Residue replacements in a minibinder against a Knr4/Smi1-like protein

The target was a bacterial Knr4/Smi1-like domain-containing protein.

Target sequence: MFDKISLINDAAKLFLSSESEVDEAEVKLGICFPSGYREYVTRFGEGILGGTYVRIYPPHRILSGINNNEEWRQRIMQYWFWDNGRDTLSKETALESIIIGDTYDGDELIVHASHPERIHVLPRYSEDIHIAGNGLAEAMEWLCSSGVLTEAFDDRIFEPFDSRAQRS

Starting minibinder sequence: MSALERLIAAVRRAMEPGLRRGEKNLGAAEDRFRTIFFTLADWYGFRAEDMPPLYEEYRREFRRRFLERLARQ

Modelled complex:
């Protein structure tokens, strides 16, 4: 997966995370990030993959409030897929999970400390919670290629941006 | 490229998947496109209250292309 990623242009400035930022986030959150996460954020940084489809959050965004945001937790309690009686992931486990990314459709990628390699997707337009994969590379490939949440596509273009620079 | 030029490019790229195969309901398709547009606007740092004029421009283009696709069926 990652070896297929190309930058949107050769001169693109990357907004990389350091190894210590990843380590510090793992300590603060009490979790291990799934395999590939450290490589992704230290090699590519903050940005969007797949022709603007999916973004993976760098450590500062994971820590800065999106995972501490009570509004997010209230929102996922209201999702309709809990009413289907499906046992892919319990509501209690989801509420304890950490969001590490999203798609432009509003699907949310989450991980839980008890299964740090397993990436679940809380979908916007599907009735099922999905297991996207074990480790980030598998999960991102599933998002792009499976056809489950969106029509499958081959684009592996990475567009960097710095979400903190945009907040003025 | 400015943030606005990047948003526009992203919206145009997202139209192809947003012209979802099999979806025949224009309202459902436009609603999903609306979600995509405002999600991308947020990602590129734009305030939602500033976006309706730009959104309407691309919604009209999306609608036109969606209806053209249906007409070929």
């Amino acid at each position: 997966m990652f070896d297929k990623i190309s930058l949107i242009n050769d001169a693109a400035k990357l907004f990389l995370s350091s190894e210590s930022e990843v380590d510090e986030a793992e300590v603060k959150l009490g979790i291990c990030f799934p395999s590939g996460y450290r490589e992704y954020v230290t090699r590519f940084g903050e940005g969007i993959l797949g022709g603007t489809y999916v973004r993976i959050y760098p450590p500062h965004r994971i820590l800065s409030g999106i995972n501490n945001n009570e509004e997010w937790r209230q929102r996922i309690m209201q999702y309709w897929f809990w009413d289907n009686g499906r046992d892919t992931l319990s509501k209690e486990t989801a509420l304890e999970s950490i969001i590490i990314g999203d798609t432009y459709d509003g699907d949310e990628l989450i991980v839980h400390a008890s299964h740090p390699e397993r990436i679940h997707v809380l979908p916007r337009y599907s009735e099922d919670i999905h297991i996207a994969g074990n480790g980030l590379a598998e999960a991102m490939e599933w998002l792009c290629s499976s056809g489950v949440l969106t029509e499958a596509f081959d684009d592996r273009i990475f567009e960097p941006f710095d979400s903190r620079a945009q907040r003025s | 490229m400015s943030a606005l030029e990047r948003l526009i490019a992203a919206v145009r790229r997202a139209m192809e998947p947003g012209l979802r195969r099999g979806e025949k309901n224009l309202g459902a398709a436009e609603d999903r496109f609306r979600t995509i547009f405002f999600t991308l606007a947020d990602w590129y740092g734009f305030r939602a209250e500033d976006m309706p004029p730009l959104y309407e421009e691309y919604r009209r283009e999306f609608r036109r292309r969606f209806l053209e696709r249906l007409a070929r069926q």

All structures were computed, and all effects on binding were predicted from them rather than measured.

1. The first mutant carried A10N in helix 1 of the binder, where the alanine rested against the target's T52. With A10N introduced, the predicted affinity of the binder for the target held steady, and the starting design remained the running best. The asparagine still lay against T52, which the binder's W43 now also touched, while the binder's Y44 lost its packing against the target's E159. The position seemed to tolerate a somewhat larger, polar side chain without profiting from it.

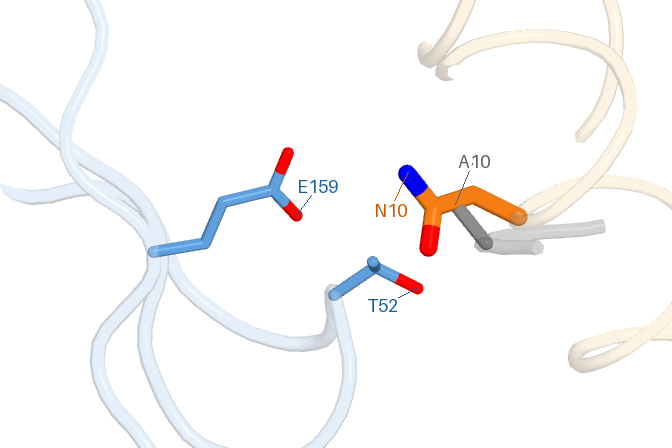
A10N is shown with the old side chain in gray, the new one in orange and target residues T52 and E159 in blue. These views use one predicted model apiece and draw its polar contacts as dashes; the description keeps to bonds found in a majority of the models.

2. R32F and D42T were made together in helix 2. R32 had formed a salt bridge with the target's D105, lain against Y125 and hydrogen-bonded to the backbone of L149, whereas D42 only grazed the target's R55. The pair was predicted to weaken binding greatly and was discarded. The mutant could not be placed reliably on the target. Phenylalanine offers neither the charge nor the hydrogen bonds of arginine, making R32F the likelier cause, although the two effects were not separated.

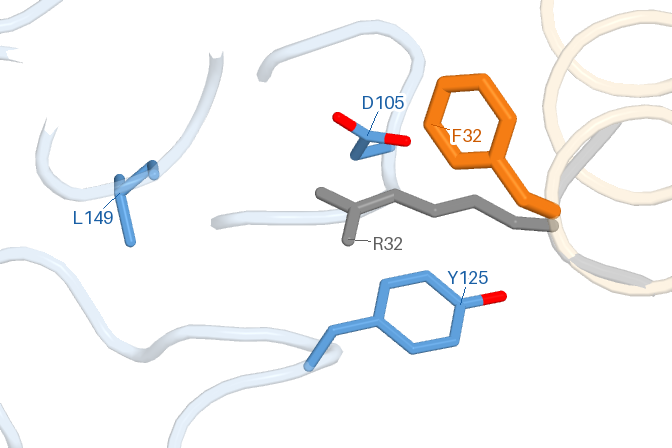
R32F is overlaid on the earlier design's pose beside target residues D105, Y125 and L149.

3. A10L was combined with Y44L, replacing the alanine beside the target's T52 and a helix 2 tyrosine that touched the target's I48 and E159 and hydrogen-bonded to the latter. Computed affinity after these replacements was essentially unchanged, and neither was kept. L10 reached the target's I48 and L44 met its F161; the binder's R13 and W43 both gained contact with T52, and W43 also with F161. This new packing may have offset the lost hydrogen bond.

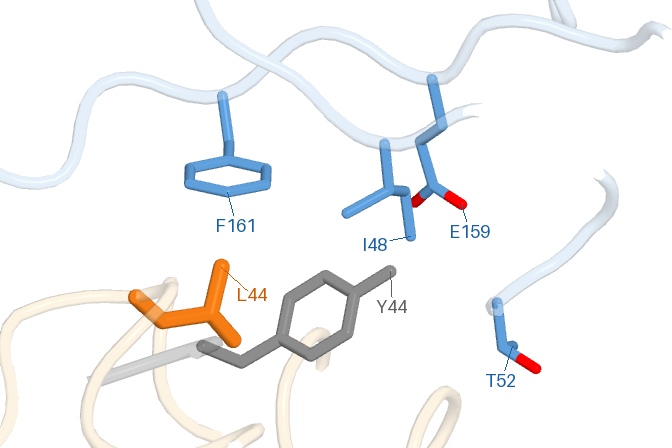
Y44L is shown with target residues I48, T52, E159 and F161.

4. R32M and W43L altered two helix 2 residues: the arginine paired with the target's D105, and a tryptophan lying across the target's I48, Y53, V54, R55, D102, T103 and Y104. With both introduced, predicted affinity fell sharply, and the starting design was retained. No trustworthy arrangement of the complex emerged. Methionine cannot form a salt bridge and leucine covers much less surface than an indole ring, so either replacement could have been responsible.

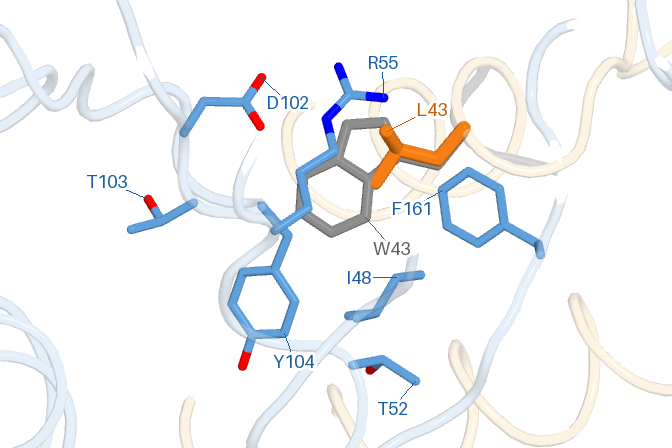
W43L is overlaid on the earlier design's pose among target residues including I48, R55, D102 and Y104.

5. Y44Q alone replaced the tyrosine that contacted the target's I48 and E159. It weakened modelled binding and was not carried forward. The glutamine merely brushed the target's I48, F161 and Q166, although the binder's R21 gained a hydrogen bond to the target backbone at L149. Set beside mutant 3, this suggested that position 44 needed hydrophobic bulk more than a polar group, with the caveat that A10L might have compensated in that mutant.

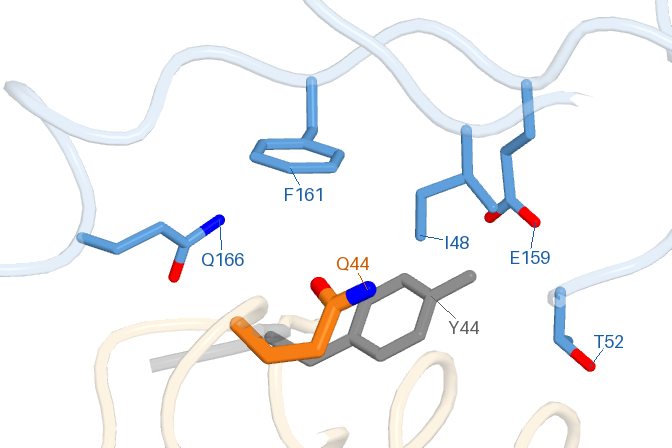
Y44Q is shown with target residues I48, T52, E159, F161 and Q166.

6. A10L was next paired with L40Y. The alanine had touched the target's T52, and the leucine, in helix 2, its Y104. Expected affinity after the two replacements was reduced, and both were dropped. The binder's placement was too uncertain for new contacts to be assigned. Since L10 had been tolerated in mutant 3, albeit with a different partner, crowding of Y104 by the larger tyrosine was the more plausible explanation.

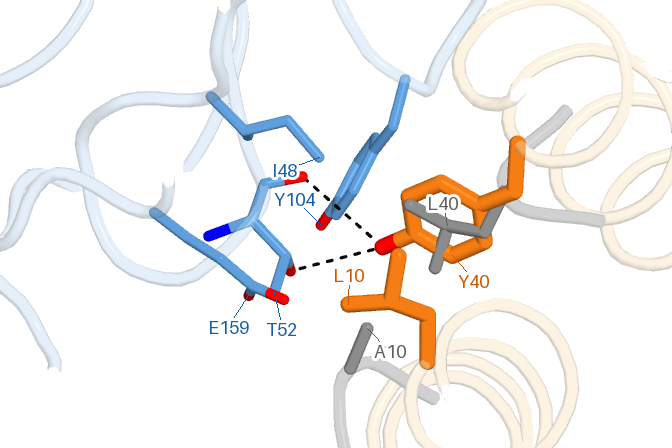
L40Y and A10L are shown with target residues I48, T52, Y104 and E159.

7. E30L and L40I, both in helix 2, replaced a glutamate with no persistent target contact and the leucine against the target's Y104. With these introduced, predicted affinity rose, and the mutant became the running best. I40 kept the contact with Y104, L30 did not engage the target, and the binder's W43 gained packing against the target's T52. The branching of isoleucine may have fitted the surface better, or L30 may have stabilized the helix; the contacts did not settle which mattered.

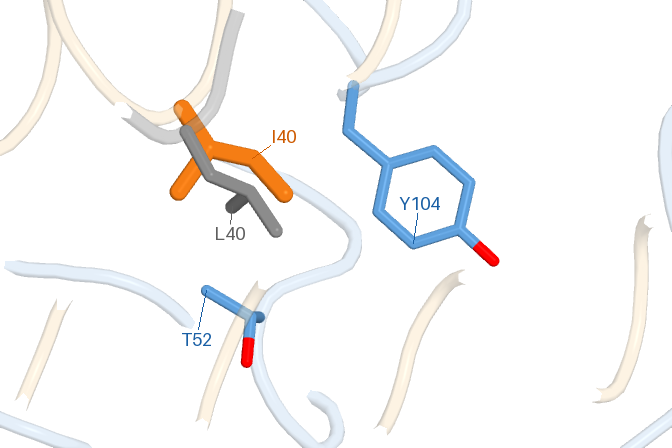
L40I is shown with target residues T52 and Y104.

8. On this new background, T39A was made with W43L. T39, in helix 2, had leaned on the target's Y104, while W43 covered the target's strands around Y53 and T103 and hydrogen-bonded to D102. The replacements severely weakened predicted binding and were rejected. No dependable binding mode was found. Both reduced the side-chain surface offered to Y104, and the recurrence of W43L from mutant 4 pointed to the tryptophan without isolating its effect.

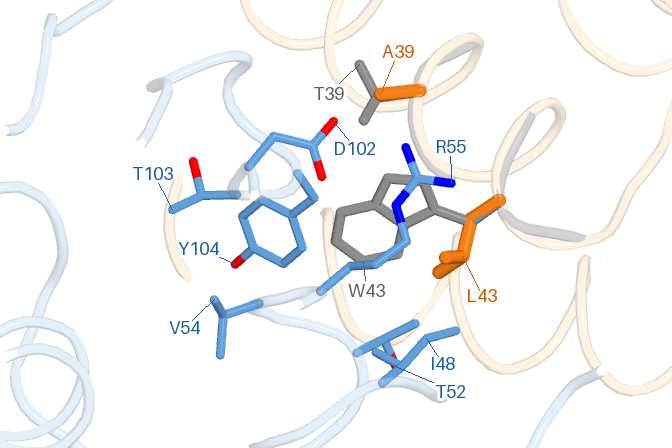
W43L and T39A are overlaid on the earlier design's pose near target residues including I48, T52, D102 and Y104.

9. K24R changed a lysine in the binder's loop that made no lasting contact with the target. Modelled affinity after K24R was about the same, so the lysine stayed. The arginine likewise found no steady partner, consistent with a charge-preserving exchange outside the interface having little effect.

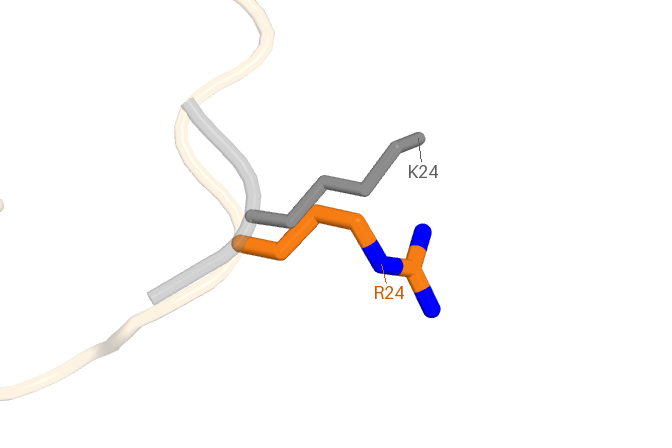
K24R is shown with no target residue near enough to be drawn.

10. A10S and I40S placed serines where the binder had touched the target's T52 and Y104, respectively. With the serines introduced, computed affinity fell steeply, and the running best stood. The geometry of the complex was left unresolved. As position 10 had accepted polar asparagine, the loss more probably came from position 40, where serine would supply little nonpolar surface for the ring of Y104.

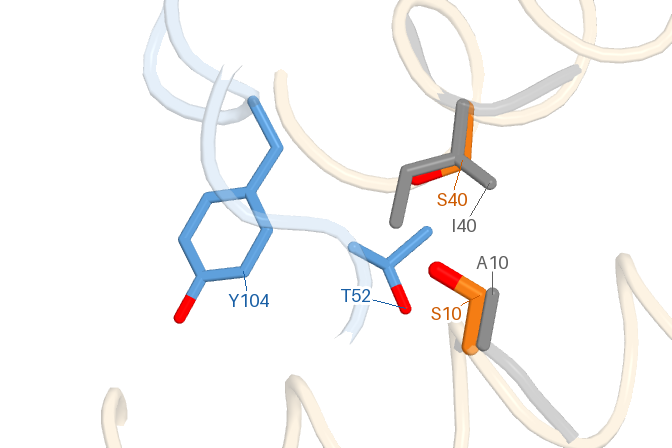
A10S and I40S are overlaid on the earlier design's pose beside target residues T52 and Y104.

11. T35Y was combined with W43K. T35, in helix 2, had contacted the target's D105 and Y125 and hydrogen-bonded to the latter, and W43 had occupied its broad patch on the target's strands. The combination was predicted to weaken binding greatly and was set aside. The binder had no well-defined position on the target. A flexible, charged lysine is a poor substitute for a flat indole, especially near the target's R55, but the bulk of Y35 could also have contributed.

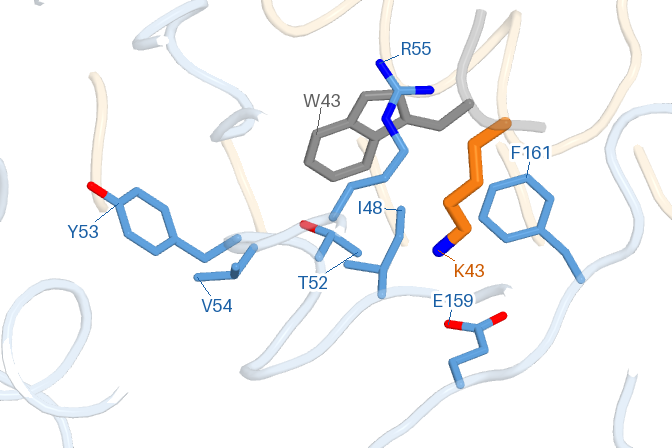
W43K is shown with target residues including I48, T52, Y53, V54 and R55.

12. A3Y replaced an alanine near the start of helix 1 that had no regular contact with the target. Predicted affinity after A3Y was improved, and the replacement joined E30L and L40I in the running best. The tyrosine lay against the target's F161 and Q166 and hydrogen-bonded to the backbone of D162. The binder's W43 also reached F161, while its Y44 lost contact with the target's I48. The long aromatic side chain apparently extended the interface to a region that alanine could not reach.

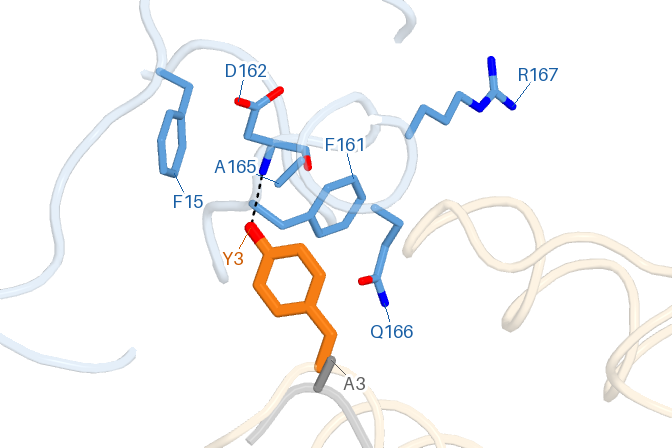
A3Y is shown with target residues including F161, D162 and Q166.

13. P17A and T35H replaced a helix 1 proline that skimmed the target's Y104 and the threonine that touched its D105 and hydrogen-bonded to Y125. With both introduced, expected affinity fell, and neither was kept. A17 remained marginal, while H35 left Y125, packed against the target's D105 and R124 and hydrogen-bonded to the D105 backbone. The binder's Y44 gained packing and a hydrogen bond with the target's T52, but its Y3 lost the target's D162 and Q166, and its R21 lost a salt bridge to D105. The larger histidine may have shifted the binder, although P17A could not be excluded.

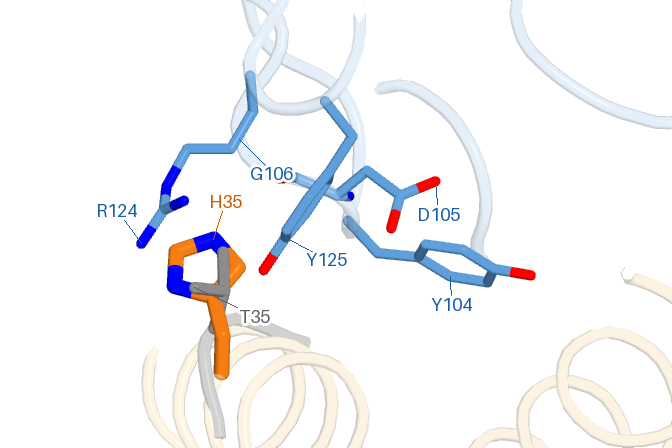
T35H is shown with target residues Y104, D105, G106, R124 and Y125.

14. R32L alone removed the arginine that formed a salt bridge with the target's D105 and rested on Y125. It drastically weakened modelled binding and was discarded. Leucine still touched Y125, but the bridge to D105 was gone, as was another between the binder's R20 and the target's E151. Packing alone therefore appeared insufficient at position 32, and a need for positive charge would also fit the results for the mutants carrying phenylalanine or methionine there.

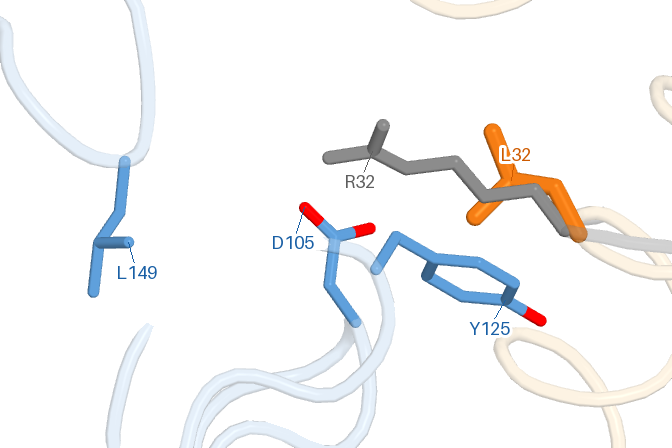
R32L is shown with target residues D105, Y125 and L149.

15. P17R and T39N changed two neighbors of the target's Y104, which the proline scarcely reached and the threonine packed against. Computed affinity after the pair was improved, and both entered the running best. R17 hydrogen-bonded to the target's G50 backbone and lay against F153, while N39 kept the packing on Y104 and added a hydrogen bond to its backbone. The binder's R13 and R32 gained hydrogen bonds to the target's T52 and L149 backbone, respectively, and its I40 reached T52. Its Y3, however, lost the target's F161 and D162, and its R21 lost the bridge to D105. The new bonds to the target's backbone plausibly outweighed these losses, though neither replacement could be credited alone.

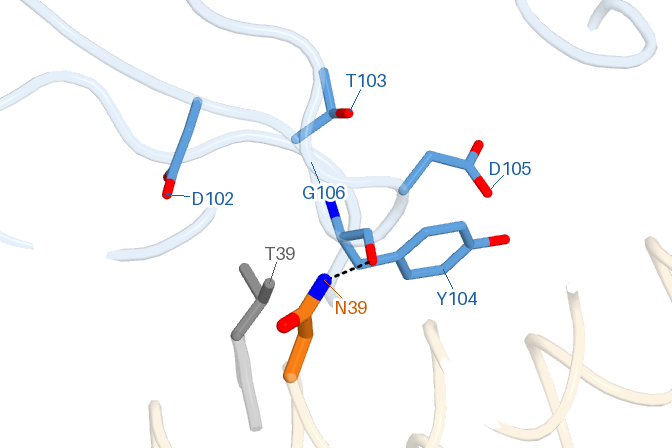
T39N is shown with target residues D102, T103, Y104, D105 and G106.

16. R17K exchanged the arginine contacting the target's G50 backbone and F153 for another positive residue. With R17K introduced, predicted affinity fell, so the arginine was retained. Lysine hydrogen-bonded to the target's T150 instead. The binder's R13 lost its bond to the target's G51 backbone, and its Y44 lost packing on the target's I48 and a hydrogen bond to T52. Charge alone seemed inadequate here, probably because the reach and flat guanidinium group of arginine better suited the site.

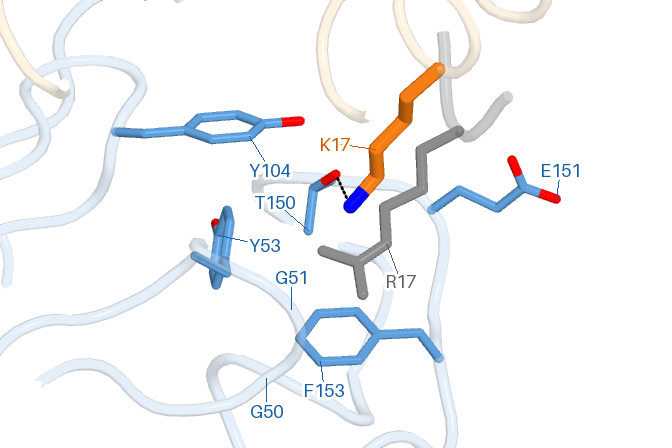
R17K is shown with target residues including G50, G51, T150 and F153.

The best design overall was mutant 15, which carried A3Y, P17R, E30L, T39N and L40I. It was predicted to bind far better than the starting design, and its interface was modelled with confidence.

Final minibinder sequence: MSYLERLIAAVRRAMERGLRRGEKNLGAALDRFRTIFFNIADWYGFRAEDMPPLYEEYRREFRRRFLERLARQ

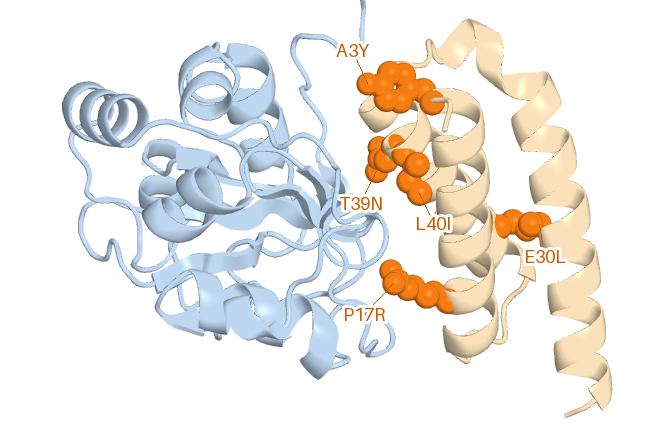
The whole final complex is shown with the target in pale blue, the binder in pale orange and the side chains that differ from the start as orange spheres.

The predictions favored a binder whose helix 2 presented a hydrophobic center to the target's I48, T52 and Y104. This comprised tryptophan at position 43, a medium-sized aliphatic residue such as isoleucine at 40, and tyrosine, or possibly leucine, at 44. Beside this center they favored arginine at 32 for the target's D105, a compact threonine at 35 for its Y125, and asparagine at 39 for its Y104 backbone. On helix 1, the preferred residues were tyrosine at 3, reaching the target's Q166, and arginine at 17, spanning its G50 and F153. Binder position 10 and loop position 24 appeared more permissive.

Single replacements argued most directly against leucine at 32, glutamine at 44 and lysine at 17. Less certainly, because the evidence came from paired replacements, the predictions also favored avoiding a bulky ring at 35, serine or tyrosine at 40, and a smaller or charged side chain in place of the tryptophan at 43.